Interviewer: The target is a DUF2249 domain-containing protein from Betaproteobacteria, possibly just one domain of it: MTGAGAPGARTWNADDGLHVDVRGLQAPQPLVLILQMVHEVGPHGVLIVHHDRDPLLLYPELVQIGWWAERIPGEPGEVRLRLAAAP

The starting nanobody, numbered sequentially along its chain, is: QVQLQESGGGSVQAGGSLKLSCAASGRTSSIISMGWFRQAPGQDREFVATIFLAGTTYYADSVKGRFTISRDNAKNTGYLQMNSLKPEDTAVYYCAASTPLGRPSSNPFYYWGQGTQVTVSS

Folding the sequences together gives this model.
């Protein structure tokens, strides 16, 4: 299987953007995958991240590449973020 | 498109230190993160450390406080300083890199070096 011995992140397209679910993945996989997908969707894309916890280390990396994250409503126990290029 | 070459492996006594280097060449400006993994005989490959462009680092619990990852972007080289080495650190150490792939992917580290042997004697 892909990644460090665990199944890779599940992804899907929806009306609000491309979704990636990194819950259950061990560090550093969530951060690496999120940043990889930010580059994949491009400067006009939107990425919806489903995470186990607030990924504090993600935010400086996003700032470096001109992107922004907004916490949006998710399921109980989920941190859901909407990522897009900063205005 | 990215080639990675490790160096600095060798044999040391327990308690000793080694510094590994990973020289990157090719499309190095596309590297999102550089990391180190290790594999002991009969074991699965294990994450050791990674460093990102803004300087964010992650370490496996087994090496925290003993190992330090760094990078020199001008030289396109990553480093792993390994202190207070233990026999259980004996393994082949691999440098790895993550880049955009042009499509969504579940495997974040696509480029790998050949590995360098680290042996720690008691």
């Amino acid at each position: 299987m892909t990644g460090a011995g665990a199944p890779g992140a599940r992804t899907w397209n929806a009306d609000d953007g491309l979704h990636v679910d990194v819950r259950g993945l061990q560090a550093p996989q969530p951060l690496v995958l999120i940043l990889q997908m930010v580059h994949e969707v491009g400067p006009h894309g939107v990425l919806i991240v489903h995470h186990d916890r607030d990924p504090l280390l993600l935010y400086p990396e996003l700032v470096q590449i001109g992107w922004w994250a907004e916490r949006i409503p998710g399921e109980p126990g989920e941190v859901r973020l909407r990522l897009a290029a900063a205005p | 498109q990215v080639q990675l070459q490790e160096s600095g492996g060798g044999s040391v006594q327990a308690g000793g230190s080694l510094k590994l280097s990973c020289a990157a060449s090719g499309r190095t400006s596309s590297i999102i993160s550089m990391g180190w993994f290790r594999q002991a005989p009969g074991q699965d490959r294990e994450f050791v450390a990674t460093i990102f462009l803004a300087g964010t680092t992650y370490y496996a619990d087994s090496v925290k406080g003993r190992f330090t990852i760094s990078r020199d972007n001008a030289k396109n080289t990553g480093y792993l300083q390994m202190n207070s080495l233990k026999p259980e650190d004996t393994a082949v150490y691999y440098c790895a890199a993550s880049t955009p792939l042009g499509r969504p992917s579940s495997n974040p580290f696509y480029y790998w070096g050949q590995g360098t042997q680290v042996t720690v004697s008691s």

Designer: All structures and binding outcomes here come from computation, not from measurement.

Interviewer: The first round puts Ala54Pro into the nanobody's CDR2. What happens?

Designer: Predicted affinity decreases, and the starting design remains the reference. Ala54 rests against the target's Glu61 and Gln64, and its backbone hydrogen-bonds to Glu61. The variant has no reliable pose. Proline lacks a backbone NH and restricts the loop's shape, either of which could disrupt that bond.

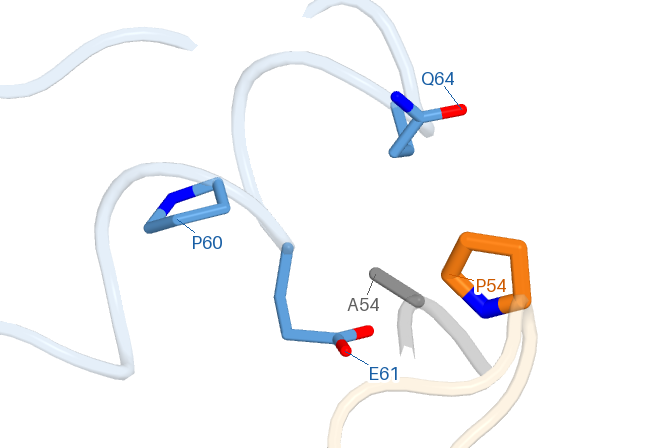
Ala54Pro near target Pro60, Glu61 and Gln64, with the old side chain gray, the new one orange and target residues blue. The close-ups each come from a single predicted structure, whose polar contacts are dashed; the text follows the consensus of the predictions, so the two can differ.

Interviewer: What about Thr50Ser + Phe52Pro in CDR2, together with Ser105Glu in CDR3?

Designer: The combination is predicted to diminish binding. Phe52 covers a largely hydrophobic patch of the target, made of Pro28, Leu31, Val32, Leu35 and Glu61. Thr50 also meets Pro28, while Ser105 only grazes the target's Leu33. The variant cannot be placed with confidence. Losing the aromatic ring is a plausible cause, though the mutations are not separated.

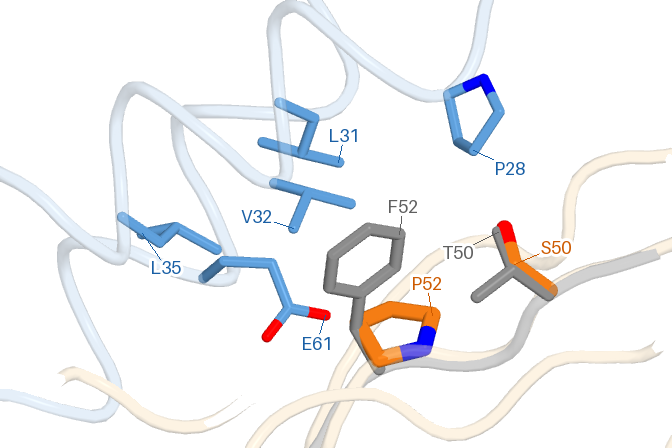
Phe52Pro and Thr50Ser, laid onto the earlier pose, with target Pro28, Leu31, Val32, Leu35 and Glu61.

Interviewer: And Phe52Arg + Leu53Phe, both in CDR2?

Designer: That pair is inferior by the score, with no dependable pose. Arginine would bring a charge to the greasy patch that Phe52 covers, which probably suits it poorly. Leu53 only skims the target's Glu61 and Gln64, but a bulkier ring there may contribute too.

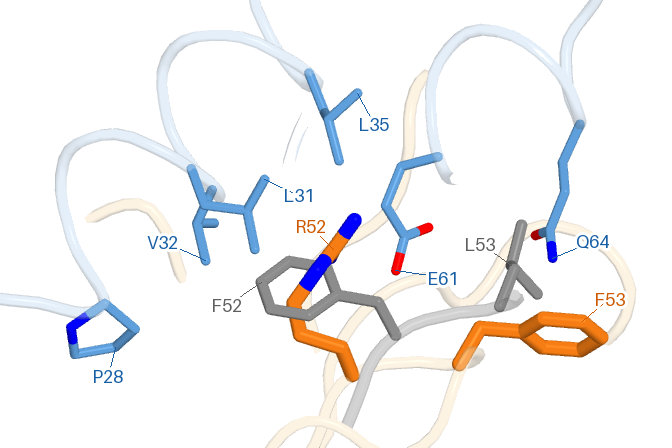
Phe52Arg and Leu53Phe with target Pro28, Leu31, Val32, Leu35, Glu61 and Gln64.

Interviewer: How does Ser98Gly in CDR3 fare?

Designer: Predicted affinity falls, and the pose becomes uncertain. Ser98 makes only glancing contact with the target's Val32 and Gln36, so lost contacts explain little. Glycine may loosen the base of the loop.

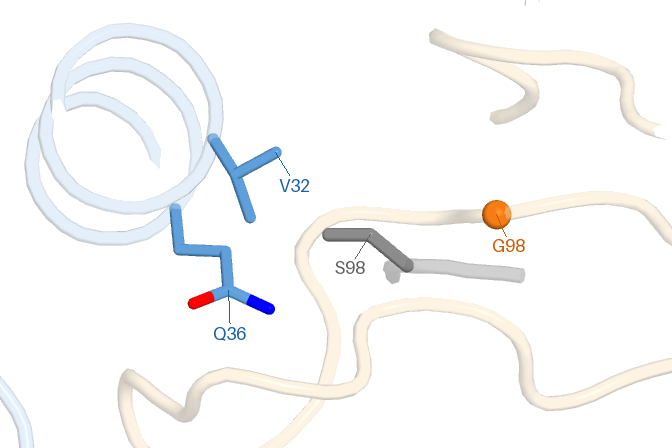
Ser98Gly with target Val32 and Gln36.

Interviewer: Further along CDR3, what does Asn107Thr do?

Designer: It is predicted to boost binding and becomes the reference. Asn107 just brushes the target's Thr2 and Gly3, whereas Thr107 hydrogen-bonds through its backbone to the target's Gln36. The nanobody's Phe109 gives up its packing on target Pro28 and Val32 for a backbone bond to Gln36, and Ser106 pairs backbone to backbone with target Ala9. I infer that the branched threonine favors a loop shape that presents the main chain better.

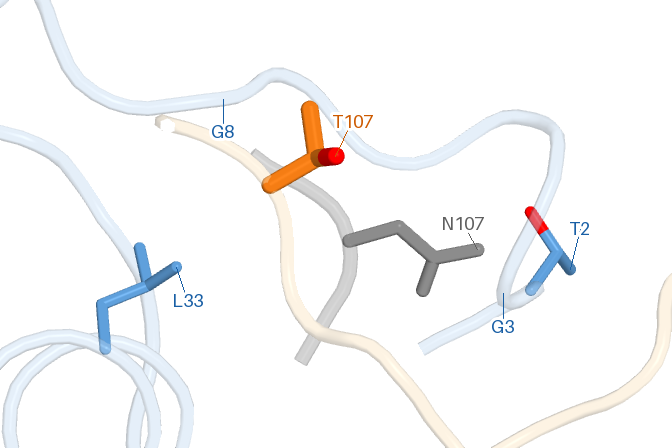
Asn107Thr with target Thr2, Gly3, Gly8 and Leu33.

Interviewer: Next is Tyr58Phe + Ser106Pro, in CDR2 and CDR3 respectively.

Designer: Predicted affinity increases, so both are carried forward. Phe58 lies against the same target residues as the tyrosine: Ala27, Pro28, Leu31 and Leu57. That nonpolar surface appears to have no need of a hydroxyl. Pro106 loses the backbone bond to target Ala9 in this model and only lightly touches Ala9, Thr11 and Leu33, though it may stiffen the loop. Neither mutation can claim the gain alone.

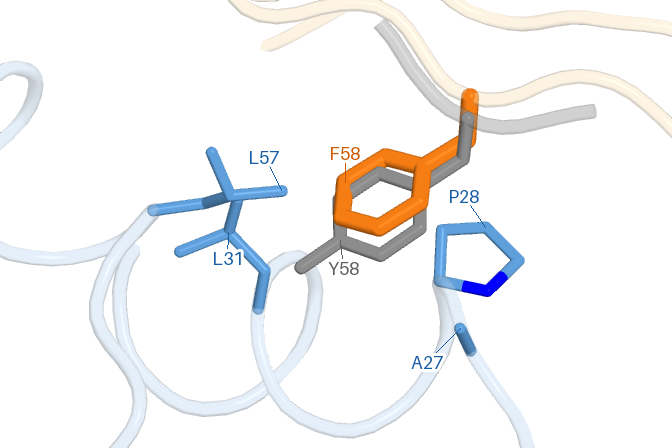
Tyr58Phe with target Ala27, Pro28, Leu31 and Leu57.

Interviewer: What comes of Ser33Ala + Thr50Ser + Tyr110His, one in each CDR?

Designer: By the score, the variant is inferior to the reference. Ala33 loses serine's faint touch on the target's Val32, and Ser50, a methyl group short of threonine, scarcely reaches target Pro28. His110 and Ser98 gain hydrogen bonds to target Gln36, and Phe109 regains packing on Val32. However, Phe109 loses its backbone bond to Gln36, and Pro104 leaves target Leu18. The new bonds apparently do not repay the losses.

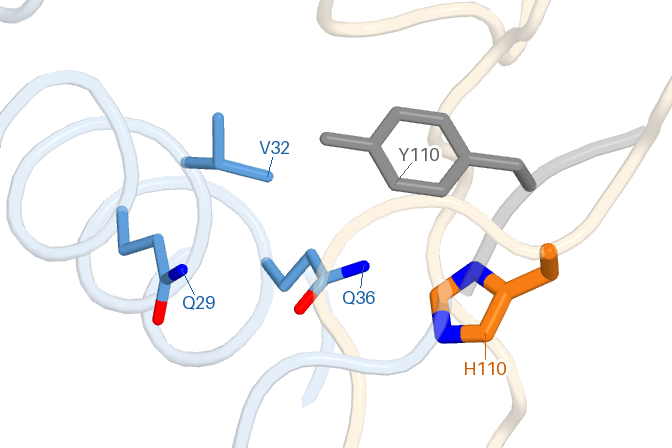
Tyr110His with target Gln29, Val32 and Gln36.

Interviewer: And Arg103Ala by itself, in CDR3?

Designer: This mutation is predicted to diminish binding. Arg103 bonds to the target's Glu40 through its backbone, and Ala103 has no lasting contact. Alanine has the same backbone atoms, so the effect seems indirect. Arginine may support the loop's shape or offer a helpful positive charge near the glutamate.

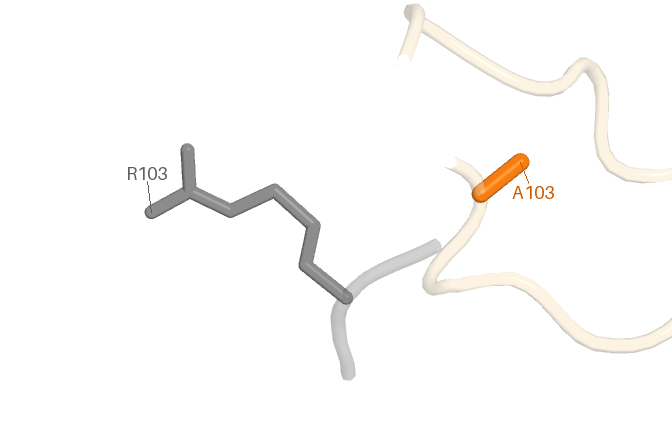
Arg103Ala, with the old binder laid onto the new pose and no target residue close enough to draw.

Interviewer: Back in CDR2, what about Ala54Phe?

Designer: Predicted affinity is about the same, and the reference stays. Phe54 keeps the backbone bond to the target's Glu61 and the packing on Glu61 and Gln64, and also reaches Ile65. The nanobody's Phe109 and Tyr110 pick up packing, but Leu53 loses its backbone bond to Glu61. Set beside the proline result, this suggests that the backbone at position 54 matters more than side-chain size.

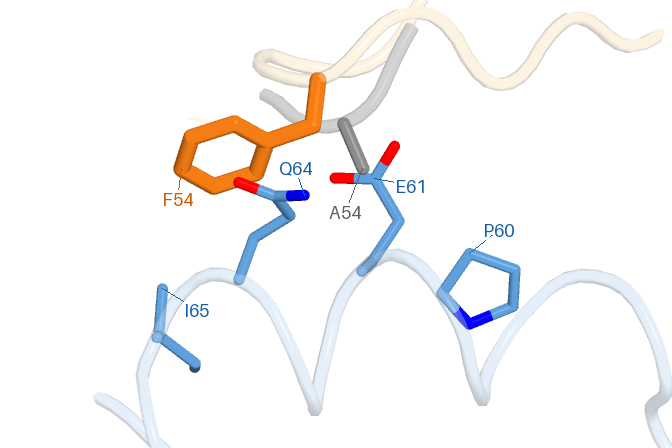
Ala54Phe with target Pro60, Glu61, Gln64 and Ile65.

Interviewer: Now Ser30Thr in CDR1 comes with Pro104Val + Phe109Asn in CDR3.

Designer: This set is superior by the score and becomes the reference. Position 30 makes no consistent contact either way. Val104 keeps proline's packing on target Leu18 and Glu40 and adds Val41, while Asn109 preserves the backbone bond to Gln36.

The loop's other contacts shift. Backbone bonds form from Ser105 to target Glu40 and from Thr107 to Gln36, and Pro106 settles against target Thr11. Meanwhile Thr99 loses its backbone bond to Gln36, and Gly102 and Arg103 lose theirs to Glu40. The rearranged loop may fit better, but no single mutation is isolated.

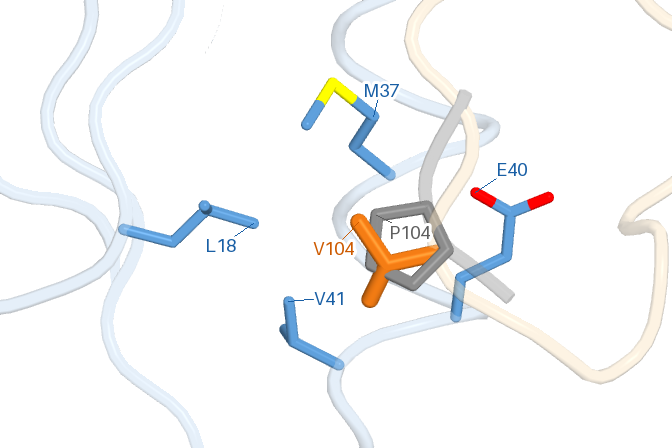
Pro104Val with target Leu18, Met37, Glu40 and Val41.

Interviewer: How does CDR3 take Ser98Glu + Pro106Leu?

Designer: Predicted affinity decreases sharply, and no trustworthy pose emerges. In the current reference, Pro106 pairs with the backbone of target Ala9 and leans on Thr11, while Ser98 just grazes target Val32. A larger, charged glutamate could crowd the loop's base, or leucine could fit poorly beside Thr11. Either or both may be responsible.

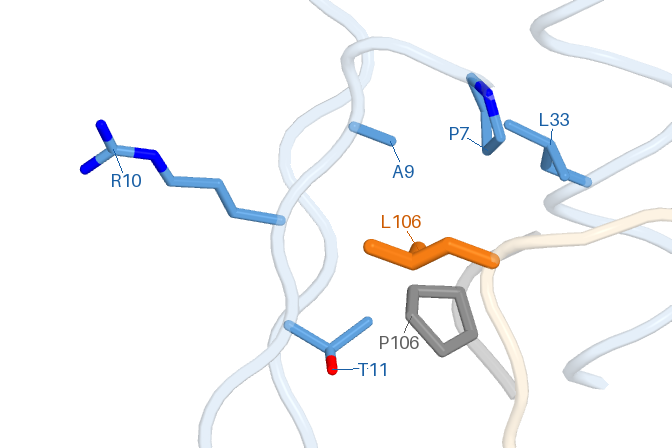
Pro106Leu with target Pro7, Ala9, Arg10, Thr11 and Leu33.

Interviewer: What of Gly55Ile in CDR2, with Leu101Phe + Ser105Pro in CDR3?

Designer: They are predicted to diminish binding greatly. Each mutated position loses a backbone hydrogen bond: 55 to the target's Glu61, and 101 and 105 to its Glu40. Val104 also leaves target Val41, and Thr107 loses its bond to Gln36, although Thr99 regains one. Isoleucine resists turn shapes that glycine allows, and proline cannot donate a backbone bond, so both loops may be disturbed.

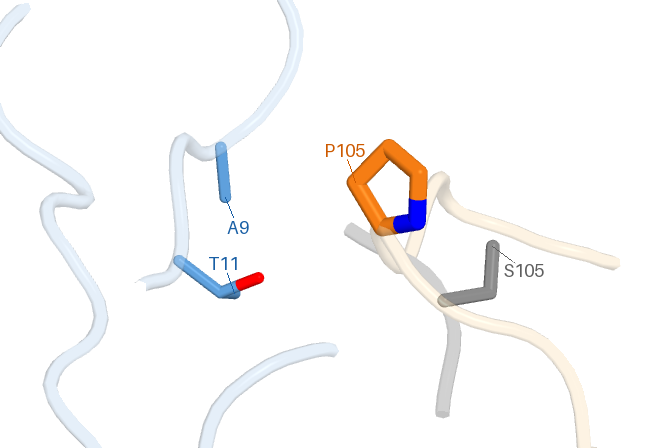
Ser105Pro, with the old binder laid onto the new pose, beside target Ala9 and Thr11.

Interviewer: And Thr56Ser in CDR2?

Designer: Predicted affinity rises, giving a new reference. Ser56 retains threonine's backbone and side-chain hydrogen bonds to the target's Glu61. Where threonine rests against target Leu57, serine hydrogen-bonds to that residue's backbone. Removing the methyl probably lets the hydroxyl find a better position, enough to outweigh Pro106 losing its packing on target Thr11.

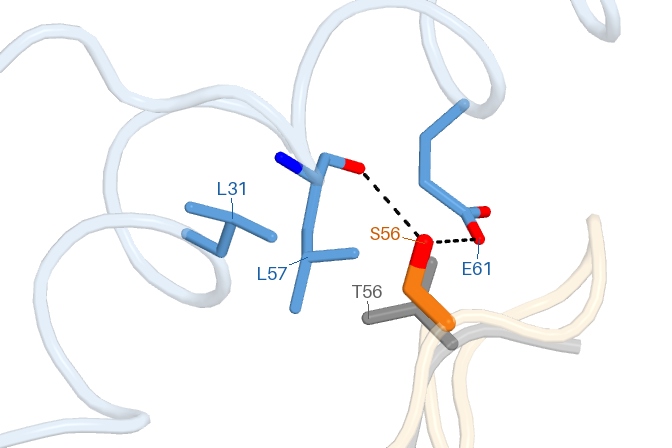
Thr56Ser with target Leu31, Leu57 and Glu61.

Interviewer: What does Ile32Val do in CDR1?

Designer: It is inferior by the score. The nanobody's Ile32 spans Leu35, Gln36 and His39 on a target helix, whereas valine reaches only Leu35. Isoleucine's extra carbon seems necessary to cover that surface.

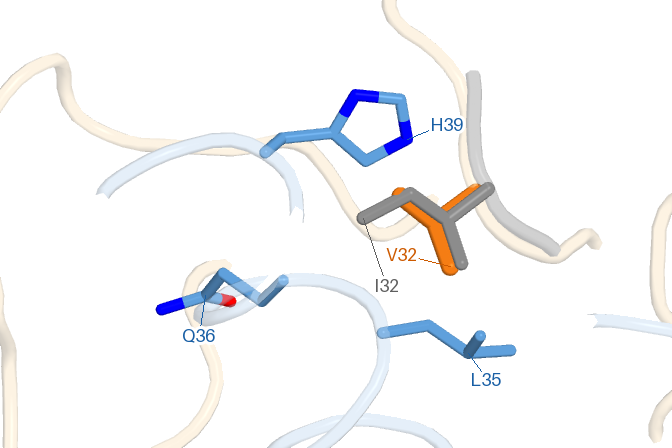
Ile32Val with target Leu35, Gln36 and His39.

Interviewer: How about Ser105Ala + Pro106Ser in CDR3?

Designer: Predicted binding is essentially unchanged, so the pair is not kept. Ala105 loses the backbone bond to the target's Glu40 and only skims Leu33, Gln36 and Met37. Ser106 pairs with the backbone of target Ala9 just as proline does. Neither that Glu40 bond nor the proline ring appears indispensable, at least with these small replacements.

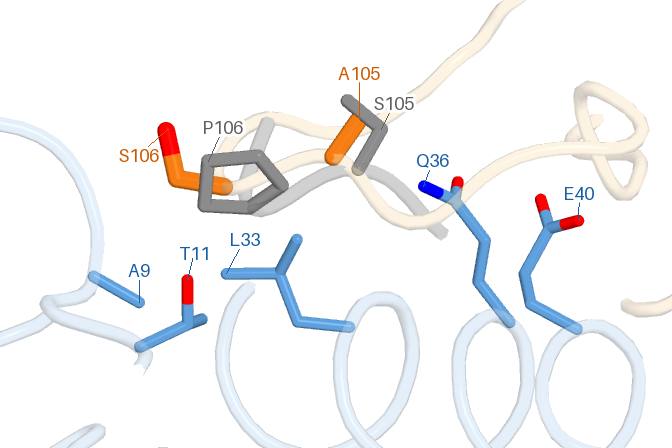
Pro106Ser and Ser105Ala with target Ala9, Thr11, Leu33, Gln36 and Glu40.

Interviewer: In the same loop, what about Leu101Arg + Val104Leu + Asn109Phe?

Designer: The variant is level by the score, and the reference stands. Arg101 and Phe109 keep the backbone bonds to target Glu40 and Gln36 respectively. Leu104 reaches target Leu18, Glu40 and Val41, where valine now rests only on Leu18. Backbone bonds return at Thr99 and Gly102, while Thr107 loses its own. Positions 101 and 109 bind through the main chain, which may explain their tolerance of such different side chains.

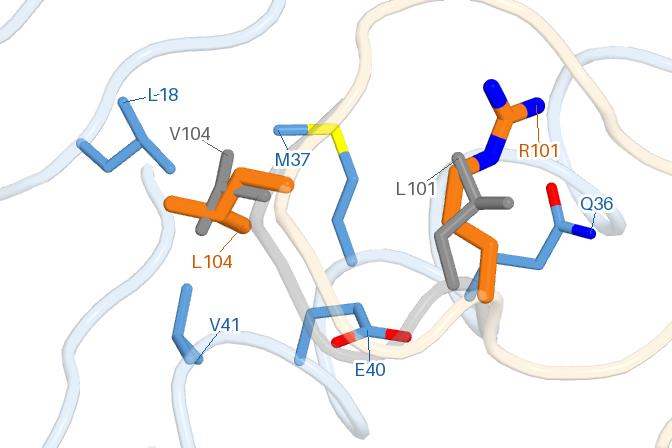
Val104Leu and Leu101Arg with target Leu18, Gln36, Met37, Glu40 and Val41.

Interviewer: And Ser98Thr + Arg103Ala, also in CDR3?

Designer: Predicted affinity drops. Yet Thr98 makes firmer contact with the target's Val32, and both Ala103 and Gly102 gain backbone bonds to target Glu40, so the contacts do not explain it. Arg103Ala also diminishes predicted binding on its own in the earlier design, which makes it a suspect without clearing Thr98.

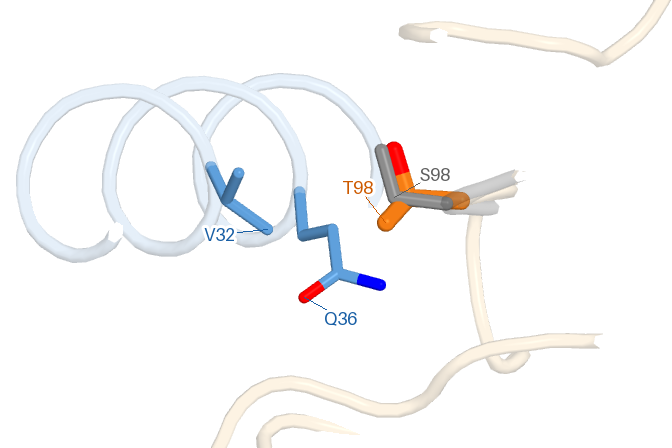
Ser98Thr with target Val32 and Gln36.

Interviewer: What happens with Ser33Thr in CDR1?

Designer: It is predicted to diminish binding. Both side chains merely brush the target's Val32, and the losses appear in CDR2. Phe52 comes off target Pro28, Ala54 leaves Pro60, and Gly55 loses its backbone bond to Glu61. The added methyl may nudge the neighboring loop out of place.

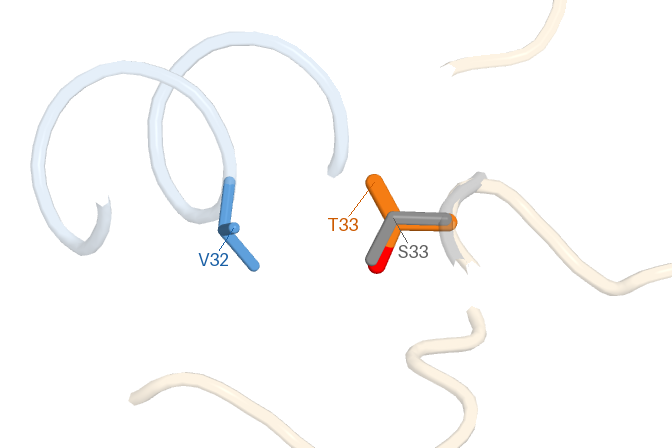
Ser33Thr with target Val32.

Interviewer: And Thr99Ala in CDR3?

Designer: Predicted affinity holds steady, and the reference is retained. Either residue has only marginal contact with the target's Gln36, and Gly102 gains a backbone bond to target Glu40. The threonine side chain seems to contribute little here.

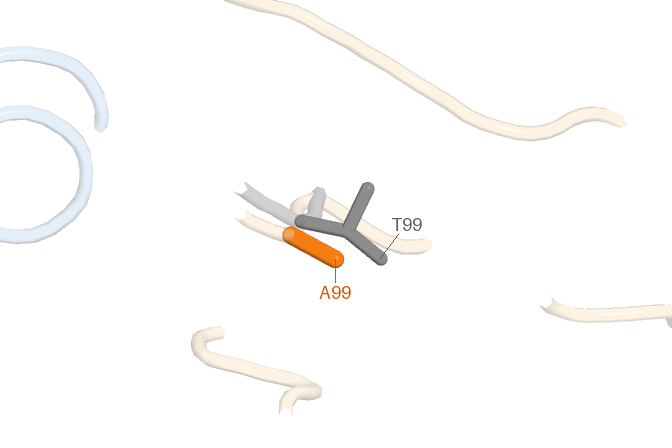
Thr99Ala, with no target residue close enough to draw.

Interviewer: Which design comes out best overall?

Designer: The one carrying Ser30Thr + Thr56Ser + Tyr58Phe + Pro104Val + Ser106Pro + Asn107Thr + Phe109Asn. It is far superior to the start by the score, and its interface is predicted with confidence. Its sequence is: QVQLQESGGGSVQAGGSLKLSCAASGRTSTIISMGWFRQAPGQDREFVATIFLAGSTFYADSVKGRFTISRDNAKNTGYLQMNSLKPEDTAVYYCAASTPLGRVSPTPNYYWGQGTQVTVSS

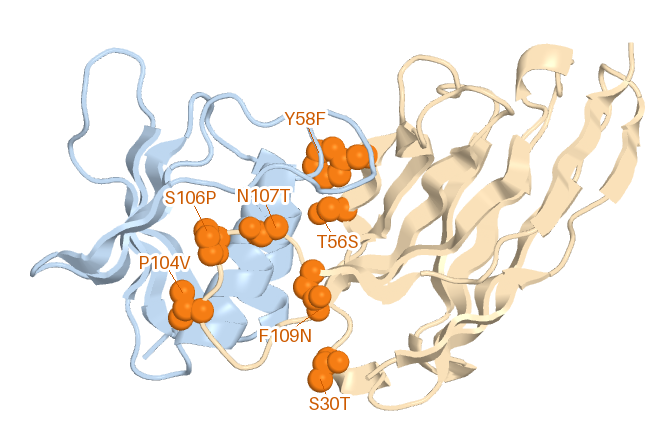
The final complex, with the target pale blue, the binder pale orange and side chains that differ from the start as orange spheres.

Interviewer: So what does this target want from a binder?

Designer: The predictions favor hydrophobic cover for the target surface around Pro28, Leu31, Val32, Leu35 and Leu57. The nanobody supplies it with aromatic rings at 52 and 58, helped by Thr50 and framework Phe47, while Ile32 extends the cover to target His39.

They also favor hydrogen bonds to the target's Glu61, Glu40 and Gln36, mostly from the binder's backbone. CDR2 residues 53 to 56 surround Glu61, with glycine at 55 and serine preferred over threonine at 56. CDR3 meets Glu40 through positions 101 and 105, Gln36 through 107 and 109, and target Ala9 through 106. That loop does well with threonine at 107, an aliphatic side chain at 104 against target Leu18, and proline or serine at 106.

The predictions argue against proline at 54, shortening Ile32, and trimming Arg103 to alanine. They favor keeping Ser33 and Ser98, although both hardly touch the target. Replacing Phe52 or Gly55, or putting proline at 105, also looks risky, though that evidence comes only from combined mutations. Extra contacts alone, as with Phe54, need not raise predicted affinity.